The target is a DUF6894 family protein from Bradyrhizobium, and the sequence shown may be just one domain of it. The binder is an antibody Fv, its heavy chain marked H: and its light chain L:.

Target sequence: MTGTNEMLFYIQHPGEVPAEGTDLEGVDFDDVETVLLETADAALAIARDRLEPSTTNVSLEVRSDDGRVGQVTVSVLIERG
Starting binder: VH: QVQLVQSGAELKKPGSSVKVSCKASGYRIFFMLLNWVKQAPGQGLEWIGRIYAIFGETHYNQDFKDKATLTVDKSTNTAYMELSSLRSEDTAVYYCARTGRSMTDDWGQGTLVTVSS VL: DIQMTQSPSTLSASVGDRVTITCKASENIFLWLSWYQQKPGKAPKLLIYGASKLQTGVPSRFSGSGSGTDFTLTISSLQPDDFATYYCGQDIKGPETFGQGTKVEVK

Computed backbone of the complex, before any changes:
Amino acid sequence: MTGTNEMLFYIQHPGEVPAEGTDLEGVDFDDVETVLLETADAALAIARDRLEPSTTNVSLEVRSDDGRVGQVTVSVLIERG
Amino acid sequence: QVQLVQSGAELKKPGSSVKVSCKASGYRIFFMLLNWVKQAPGQGLEWIGRIYAIFGETHYNQDFKDKATLTVDKSTNTAYMELSSLRSEDTAVYYCARTGRSMTDDWGQGTLVTVSS
Amino acid sequence: DIQMTQSPSTLSASVGDRVTITCKASENIFLWLSWYQQKPGKAPKLLIYGASKLQTGVPSRFSGSGSGTDFTLTISSLQPDDFATYYCGQDIKGPETFGQGTKVEVK
Repeated sequence: MTGTNEMLFYIQHPGEVPAEGTDLEGVDFDDVETVLLETADAALAIARDRLEPSTTNVSLEVRSDDGRVGQVTVSVLIERG
Repeated sequence: QVQLVQSGAELKKPGSSVKVSCKASGYRIFFMLLNWVKQAPGQGLEWIGRIYAIFGETHYNQDFKDKATLTVDKSTNTAYMELSSLRSEDTAVYYCARTGRSMTDDWGQGTLVTVSS
Repeated sequence: DIQMTQSPSTLSASVGDRVTITCKASENIFLWLSWYQQKPGKAPKLLIYGASKLQTGVPSRFSGSGSGTDFTLTISSLQPDDFATYYCGQDIKGPETFGQGTKVEVK
């Protein structure tokens, strides 16, 4: 009954060519803002897990059947004194 | 709110394999950083690996990279750990656990895997 | 790999005692240390994260301190519910590693 507005999104590594390992099943969300915020939440957790002494970067691209929706990037730069 | 429910105890023979499941509720598993941890009888905790389904990556403790395989099934909101070539030292309770922003803070109830002839 | 060394391995205590457990990392882990409580037959439960931050629902008698390589879990006044095994763990650098555990048992 409810949920008729769900859209299908694909979350993948940013790149010039979608490659093997690309999520072909996708995930359903009600709107673009929601999928981008959920992707950002995951990217923050991944970045925290991957912290490096100097630079940590995590990027995820969100696509729909209509093309690129957006990209989430988390960057941490540690500068020593 | 987030709950991780694991599959039941398994009794296995040496040389076989086992696949332990971890079903999530309250959050989509695709967005979780999910860990697996081993605890042999009377022993401490040993990290097996972590899967980032959204990022398409799995990271293993080197001691387990030829033993454990971690996967996620988005459609059933379930993670799996498969242990191959079982030996008696694989007898343990195995936990799945979510890593959040505040470290690992949601654990499954554990699955006892017993390997004996 | 970062080795985590707990002491003592076993501690006998009475209700009301102040209990102190230490954890030493083999290299600098900054503040990325957690403390867990585990009772027999149960999964570990997170008590402290970020070396000193209490997880929601954890009694204030639990506290954590330290940074770098030396960390301490303190129970200010031991309660009957606190007899359990305690683990420290780090996850700043893979593989994640845990201390060997400290069993707090009735004196």

Residues are numbered sequentially along each chain shown, not by an antibody scheme. The target site combines two characters. Helices supply acids (Glu38, Asp41, Asp49), bases (Arg48, Arg50) and small or greasy residues (Val35, Thr39, Ala42, Ala45, Ile46). Strands add Ile11, Val27, Phe29 and Leu60, and loops add His13, Glu25 and Gly26.

Everything below, structures and outcomes alike, is computed; nothing has been measured in a laboratory. The starting binder, the first incumbent, has no reliable modelled placement on the target.

Problem: In the heavy chain, H:Arg28 to Glu reverses a charge in CDR-H1, and H:Ile54 to Trp puts a bulky aromatic in CDR-H2. How does the pair compare with the incumbent?

Solution: Predicted binding is reduced, so the incumbent stays. Neither version is placed reliably, so contacts cannot explain the drop or divide it between the two substitutions.

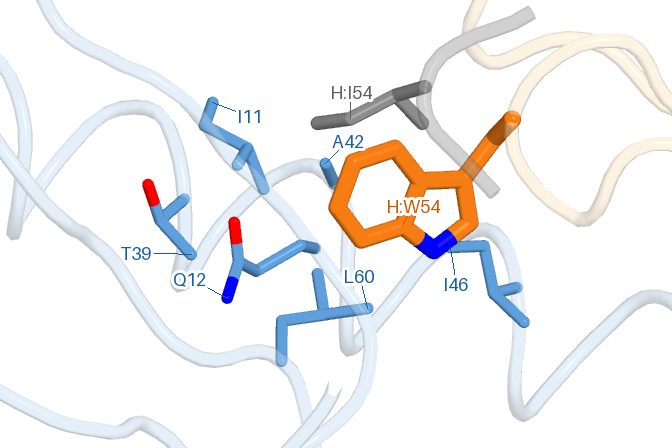
H:Ile54 to Trp, with the old side chain in gray, the new one in orange and target residues, including Ile11, Ala42 and Leu60, in blue. Each close-up shows one of several predicted models, with close polar atoms joined by dashes; only those that persist from model to model count as bonds in the text.

Problem: H:Leu33 to Thr makes a greasy CDR-H1 position polar, while H:Arg101 to Tyr trades a positive charge in CDR-H3 for an aromatic ring. What happens?

Solution: Computed binding goes down, and the incumbent is kept. Again there is no dependable placement before or after. Losing a positive charge near an acidic site may hurt, but this round cannot separate that from the change at 33.

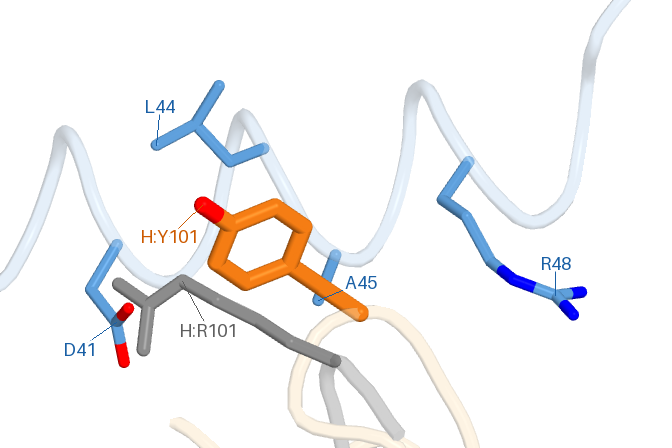
H:Arg101 to Tyr, drawn with target Asp41, Leu44, Ala45 and Arg48.

Problem: H:Phe30 to Gln, alone, replaces an aromatic in CDR-H1 with a polar, uncharged chain. Does it matter?

Solution: Predicted binding is unchanged, and the substitution is not carried forward. The incumbent offers no contacts for comparison, but the new Gln rests against target Val27. The flexible chain probably still has enough nonpolar surface to lie there.

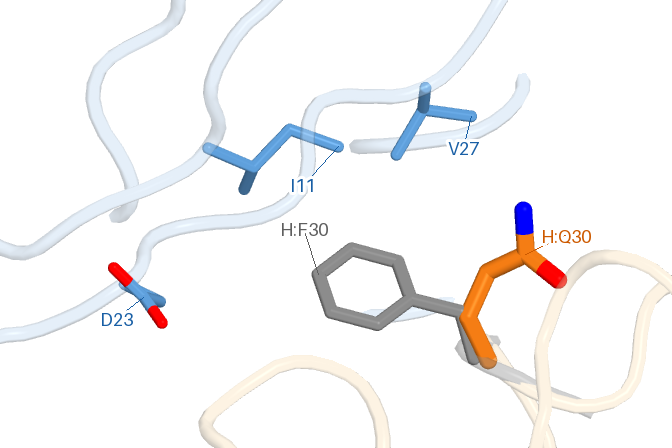
H:Phe30 to Gln, drawn with target Ile11, Asp23 and Val27.

Problem: Three heavy-chain substitutions arrive together: H:Phe31 to Val in CDR-H1, and H:Tyr52 to His and H:His59 to Gln in CDR-H2. Where does the trio land?

Solution: Below the incumbent, which stays: predicted binding is reduced. No contacts can be read with confidence on either side. Two aromatic side chains shrink or disappear, which may cost packing surface, but no single change can be blamed.

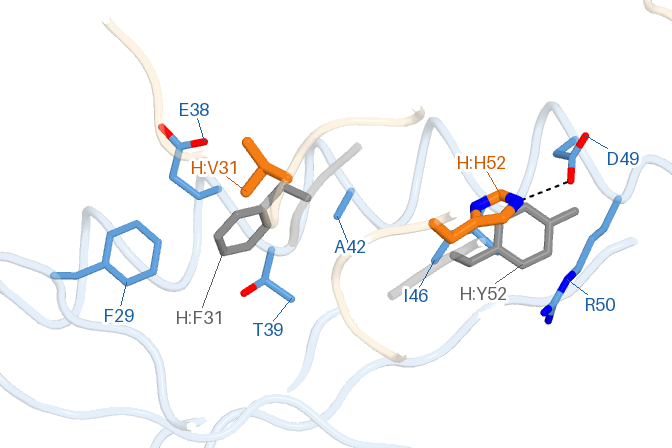
H:Phe31 to Val and H:Tyr52 to His, drawn with target residues including Phe29, Glu38, Ile46 and Asp49.

Problem: H:Tyr52 to Asn removes an aromatic from CDR-H2, and H:Glu57 to Ser removes a negative charge from the same loop. What is the effect?

Solution: The pair leaves predicted binding reduced, and neither substitution is kept. With no trustworthy placement for either version, the cause stays open.

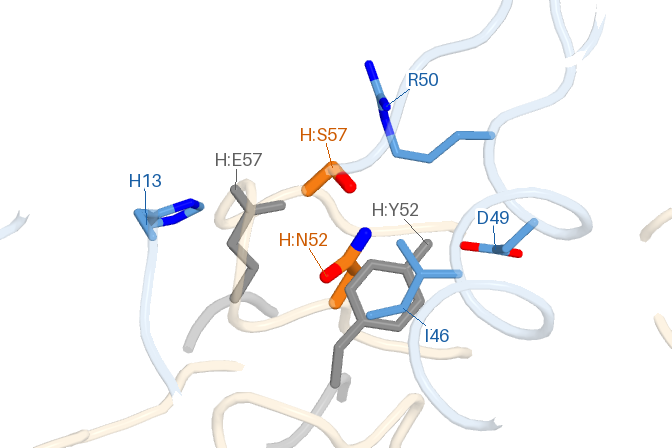
H:Tyr52 to Asn and H:Glu57 to Ser, drawn with target His13, Ile46, Asp49 and Arg50.

Problem: L:Ile92 to Phe, a single substitution in CDR-L3, exchanges a branched aliphatic for a larger aromatic. How does it fare?

Solution: Predicted binding is improved, and Phe92 joins the incumbent. The model now settles on a placement, yet Phe92 itself has no lasting contact with the target. The gain is therefore not explained by direct contact; an indirect effect on the loop is possible.

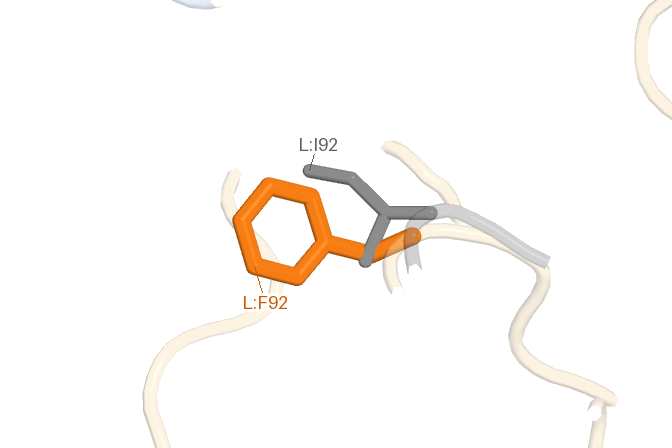
L:Ile92 to Phe, with the old binder laid onto the new placement and no target residue close enough to draw.

Problem: H:Thr99 to Val removes a hydroxyl from CDR-H3, and L:Lys93 to Arg keeps a positive charge in CDR-L3. Both look mild. Are they?

Solution: Computed binding goes down sharply, and the incumbent holds. Neither original residue has a lasting target contact, and the changed binder loses its reliable placement. The contacts do not account for so large a fall.

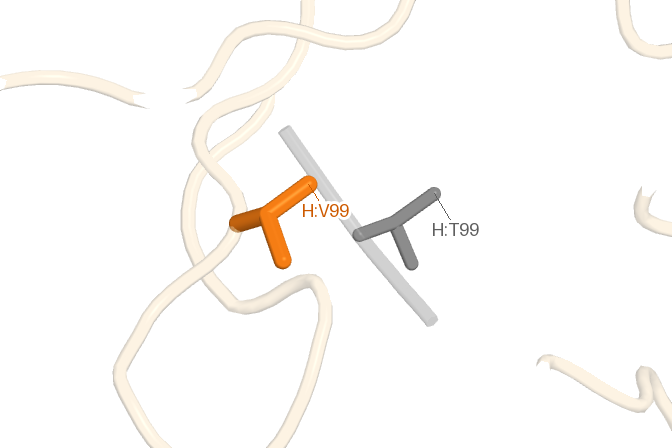
H:Thr99 to Val, with no target residue close enough to draw.

Problem: H:Phe55 to Glu, on its own, puts a negative charge where CDR-H2 has an aromatic. What follows?

Solution: Predicted binding is reduced, so Phe55 remains. In the incumbent, Phe55 packs against target His13, Ile46, Arg50, Val58 and Leu60, and its backbone hydrogen-bonds to His13. With Glu the placement is no longer reliable. A charged chain is probably a poor substitute amid so many nonpolar neighbours, even with Arg50 nearby.

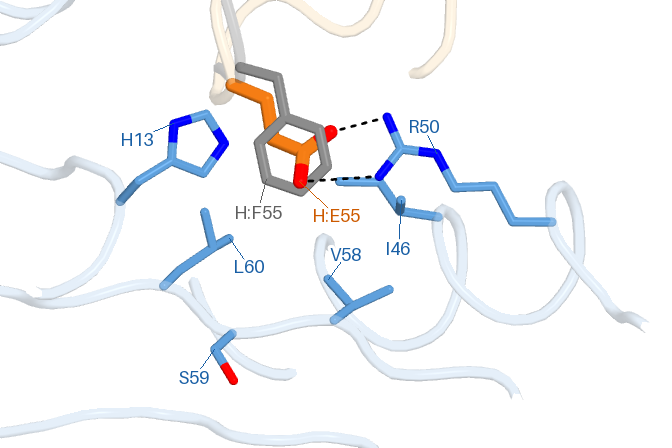
H:Phe55 to Glu, drawn with target residues including His13, Ile46, Arg50 and Leu60.

Problem: H:Phe30 to His and H:Phe31 to Leu alter CDR-H1, while H:Tyr52 to Trp enlarges an aromatic in CDR-H2. Can the site take all three?

Solution: Computed binding goes down by a large margin, and the incumbent survives. There, Phe30 packs on target Ile11, Asp23 and Val27; Phe31 on Ile11, Phe29 and Ala42; and Tyr52 on Arg50, with a hydrogen bond to Asp49. None of this can be read confidently afterwards. Trp may not keep the polar link to Asp49, though the three effects cannot be separated.

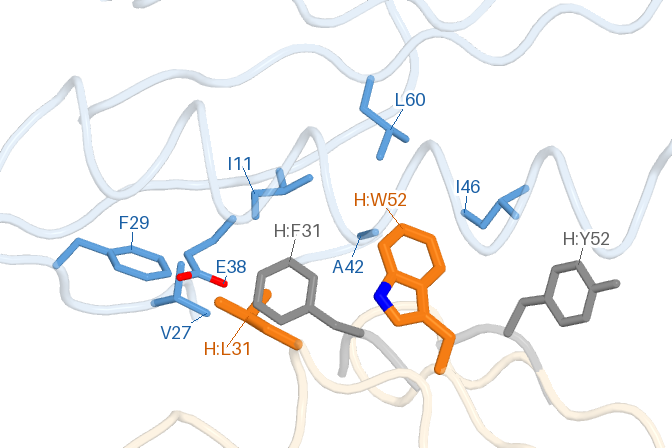
H:Phe31 to Leu and H:Tyr52 to Trp, drawn with target residues including Ile11, Phe29, Glu38 and Ile46.

Problem: H:Phe30 to Gln and H:Tyr52 to His, each seen earlier in other company, now appear with H:Leu34 to Ile in CDR-H1. What does this combination do?

Solution: Predicted binding is improved, and all three enter the incumbent. Gln30 still packs on target Val27 and gains a hydrogen bond to the backbone of Gly26. His52 keeps the hydrogen bond to Asp49 and now packs on Ala45 and Ile46 instead of Arg50. Position 34 lacks lasting contact either way. The binder also shifts, with H:Tyr27 gaining a hydrogen bond to Glu38. Polar side chains that can also pack seem to suit this mixed surface, but the credit belongs to the trio.

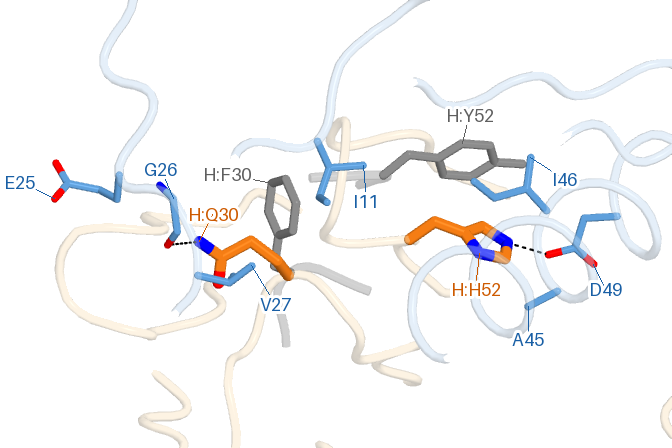
H:Tyr52 to His and H:Phe30 to Gln, drawn with target residues including Gly26, Val27, Ile46 and Asp49.

Problem: H:Phe55 to Val shrinks a CDR-H2 side chain, and H:Gly100 to His gives CDR-H3 a side chain where it had none. Which way does binding move?

Solution: Up: predicted binding is improved, and both substitutions are carried forward. Val55 keeps its packing on target His13 but gives up Gln12 and Leu60, while His100 only grazes Glu38 and Asp41. Elsewhere, H:Arg101 trades a salt bridge with Asp49 for one with Glu38 and moves away from the like-charged Arg48. That easing of repulsion may help, but the pair's effects remain joined.

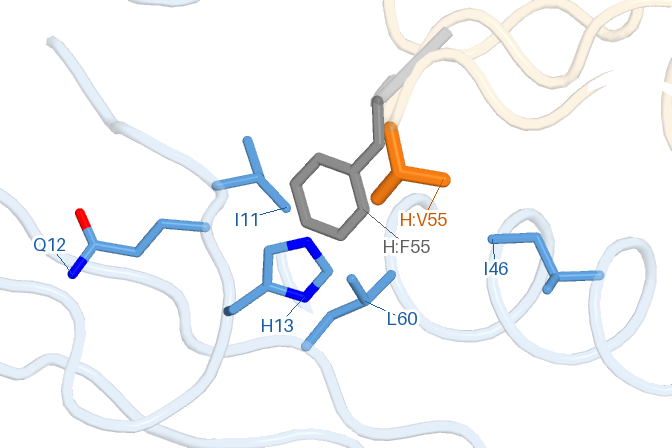
H:Phe55 to Val, drawn with target residues including His13, Ile46 and Leu60.

Problem: H:Ile54 to Arg brings a long, charged chain into CDR-H2, and L:Asp91 to Gly strips a side chain from CDR-L3. What is the result?

Solution: Predicted binding is sharply reduced, and neither is kept. Ile54 packs on target Ile11, Ala42 and Leu60; Arg54 retains only Ile11. The backbone hydrogen bond from L:Asp91 to Arg48 weakens to a glancing touch at Gly91, and H:Arg101 loses its salt bridge with Asp41. A charge probably fits poorly in the greasy patch around 54, though L:Gly91 may share the blame.

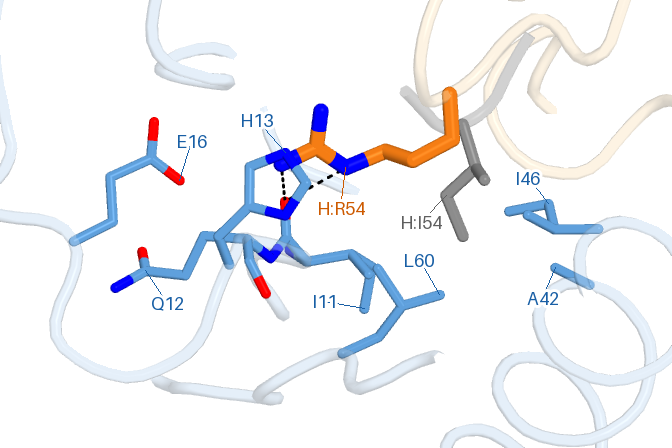
H:Ile54 to Arg, drawn with target residues including Ile11, Ala42, Ile46 and Leu60.

Problem: H:Arg50 to Gln and H:Arg101 to Phe each remove a positive charge, and L:Asp91 to Gly returns alongside them. How do they do together?

Solution: Computed binding goes down heavily, leaving the incumbent in place. Its Arg50 forms a salt bridge with target Asp49, despite sitting near the like-charged Arg48, and its Arg101 pairs with Glu38 and Asp41. Neither Gln nor Phe can form a salt bridge, a plausible reason for the loss, but L:Gly91 clouds the reading.

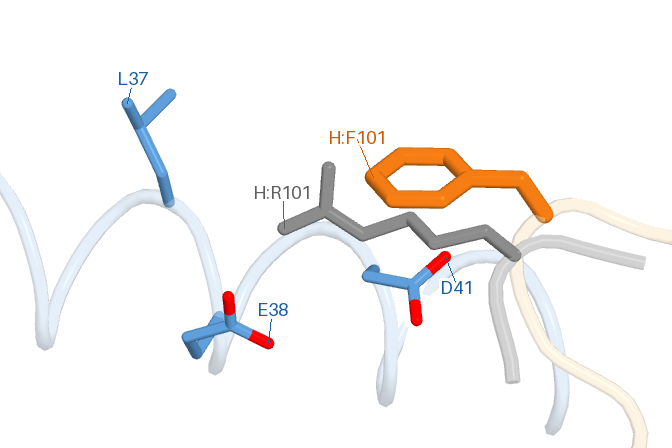
H:Arg101 to Phe, drawn with target Leu37, Glu38 and Asp41.

Problem: L:Glu96 to Asp shortens an acidic side chain in CDR-L3 and keeps its charge. Is there a difference?

Solution: Predicted binding is unchanged, and the incumbent keeps Glu96. Neither residue holds a lasting target contact, which fits the flat result.

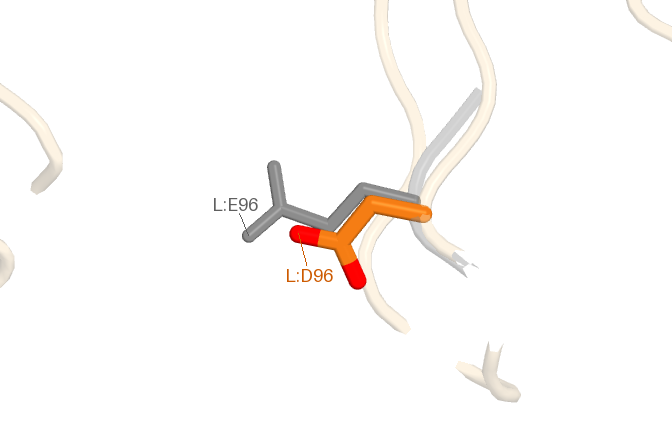
L:Glu96 to Asp, with no target residue close enough to draw.

Problem: H:His52 to Leu makes a CDR-H2 position purely greasy, H:Arg101 to Lys retains a positive charge in CDR-H3, and L:Trp32 to Tyr reduces an aromatic in CDR-L1. What becomes of binding?

Solution: Predicted binding is greatly reduced; all three are dropped. The incumbent's His52 packs on target Ala45, Ile46 and Asp49 and hydrogen-bonds to Asp49, Arg101 bridges Glu38 and Asp41, and L:Trp32 packs on Arg48. No reliable placement remains. Leu cannot make the side-chain hydrogen bond to Asp49, which may contribute, but the round isolates nothing.

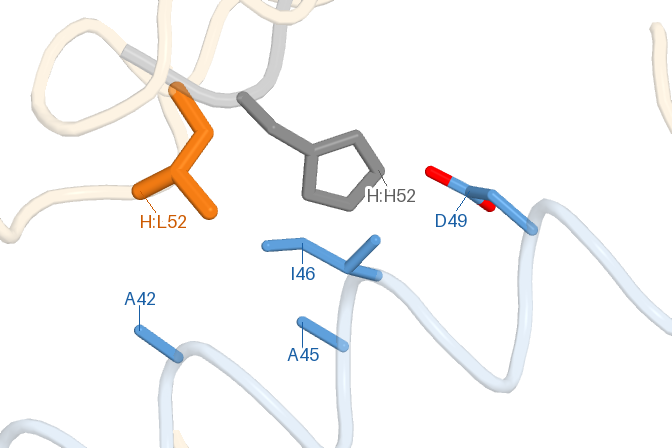
H:His52 to Leu, drawn with target Ala42, Ala45, Ile46 and Asp49.

Problem: H:Arg28 to Thr removes a charge from CDR-H1, and L:Gly94 to Leu adds a greasy side chain to CDR-L3. Better, worse or level?

Solution: Better: predicted binding is improved, and both are adopted. Arg28 packs only on target Val27, whereas Thr28 reaches Val27 and Phe29. Leu94 packs on Asp49, where Gly94 had no lasting contact. A small, uncharged residue plausibly suits the nonpolar strand near 28, but the gain belongs to the pair.

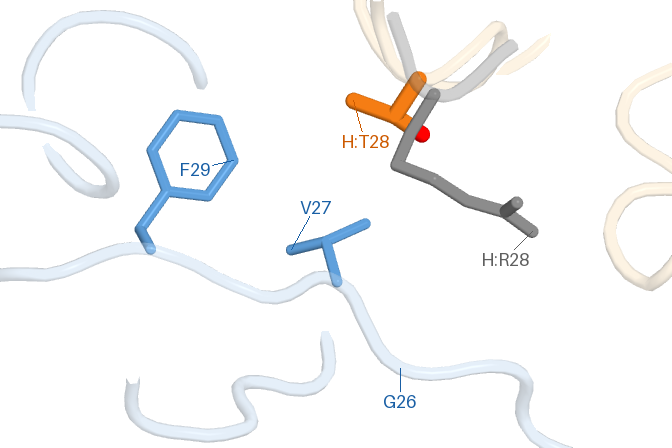
H:Arg28 to Thr, drawn with target Gly26, Val27 and Phe29.

This last incumbent is the overall best, with predicted binding far above the start and a modelled interface of moderate confidence.

Best design: VH: QVQLVQSGAELKKPGSSVKVSCKASGYTIQFMLINWVKQAPGQGLEWIGRIHAIVGETHYNQDFKDKATLTVDKSTNTAYMELSSLRSEDTAVYYCARTHRSMTDDWGQGTLVTVSS VL: DIQMTQSPSTLSASVGDRVTITCKASENIFLWLSWYQQKPGKAPKLLIYGASKLQTGVPSRFSGSGSGTDFTLTISSLQPDDFATYYCGQDFKLPETFGQGTKVEVK

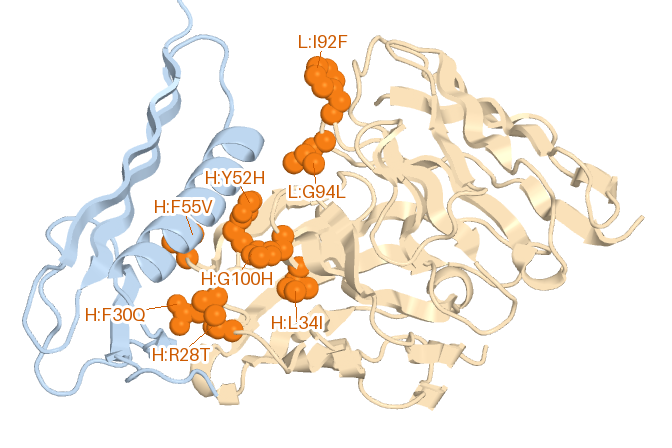
The whole final complex, with the target in pale blue, the binder in pale orange and the side chains that differ from the start as orange spheres.

What does this target want from a binder? The predictions favor a CDR-H1 that covers the strand residues Val27 and Phe29. H:Phe31 is its broad aromatic anchor, and the rounds replacing it with Val or Leu both fell, always in company. Beside it, small, uncharged Thr works at 28, and Gln at 30 can both pack and hydrogen-bond.

CDR-H2 needs a mixture. Position 52 favors a side chain that packs on Ala45 and Ile46 while hydrogen-bonding to Asp49; His does this in the best design, though it also appeared in a losing trio. Position 54 favors compact, greasy Ile, since the rounds with Trp and Arg both lost. At 55, a nonpolar side chain is the safer choice: Glu alone lowered predicted binding, while Val came in with a gain.

Positive charge belongs opposite the acids, with H:Arg50 facing Asp49 and H:Arg101 facing Glu38. Tyr, Phe and Lys at 101 all appeared in losing combinations; Lys keeps the charge, so charge alone may not be enough. In the light chain, Phe92 is the clearest single gain, Trp32 packs on Arg48, and the backbones of Asp91 and Phe92 hydrogen-bond to Arg48.

The main things to avoid are charges in the greasy CDR-H2 patch and the loss of the arginines that face the acids. Most of these lessons come from combined substitutions, so they are best treated as leads to test one at a time.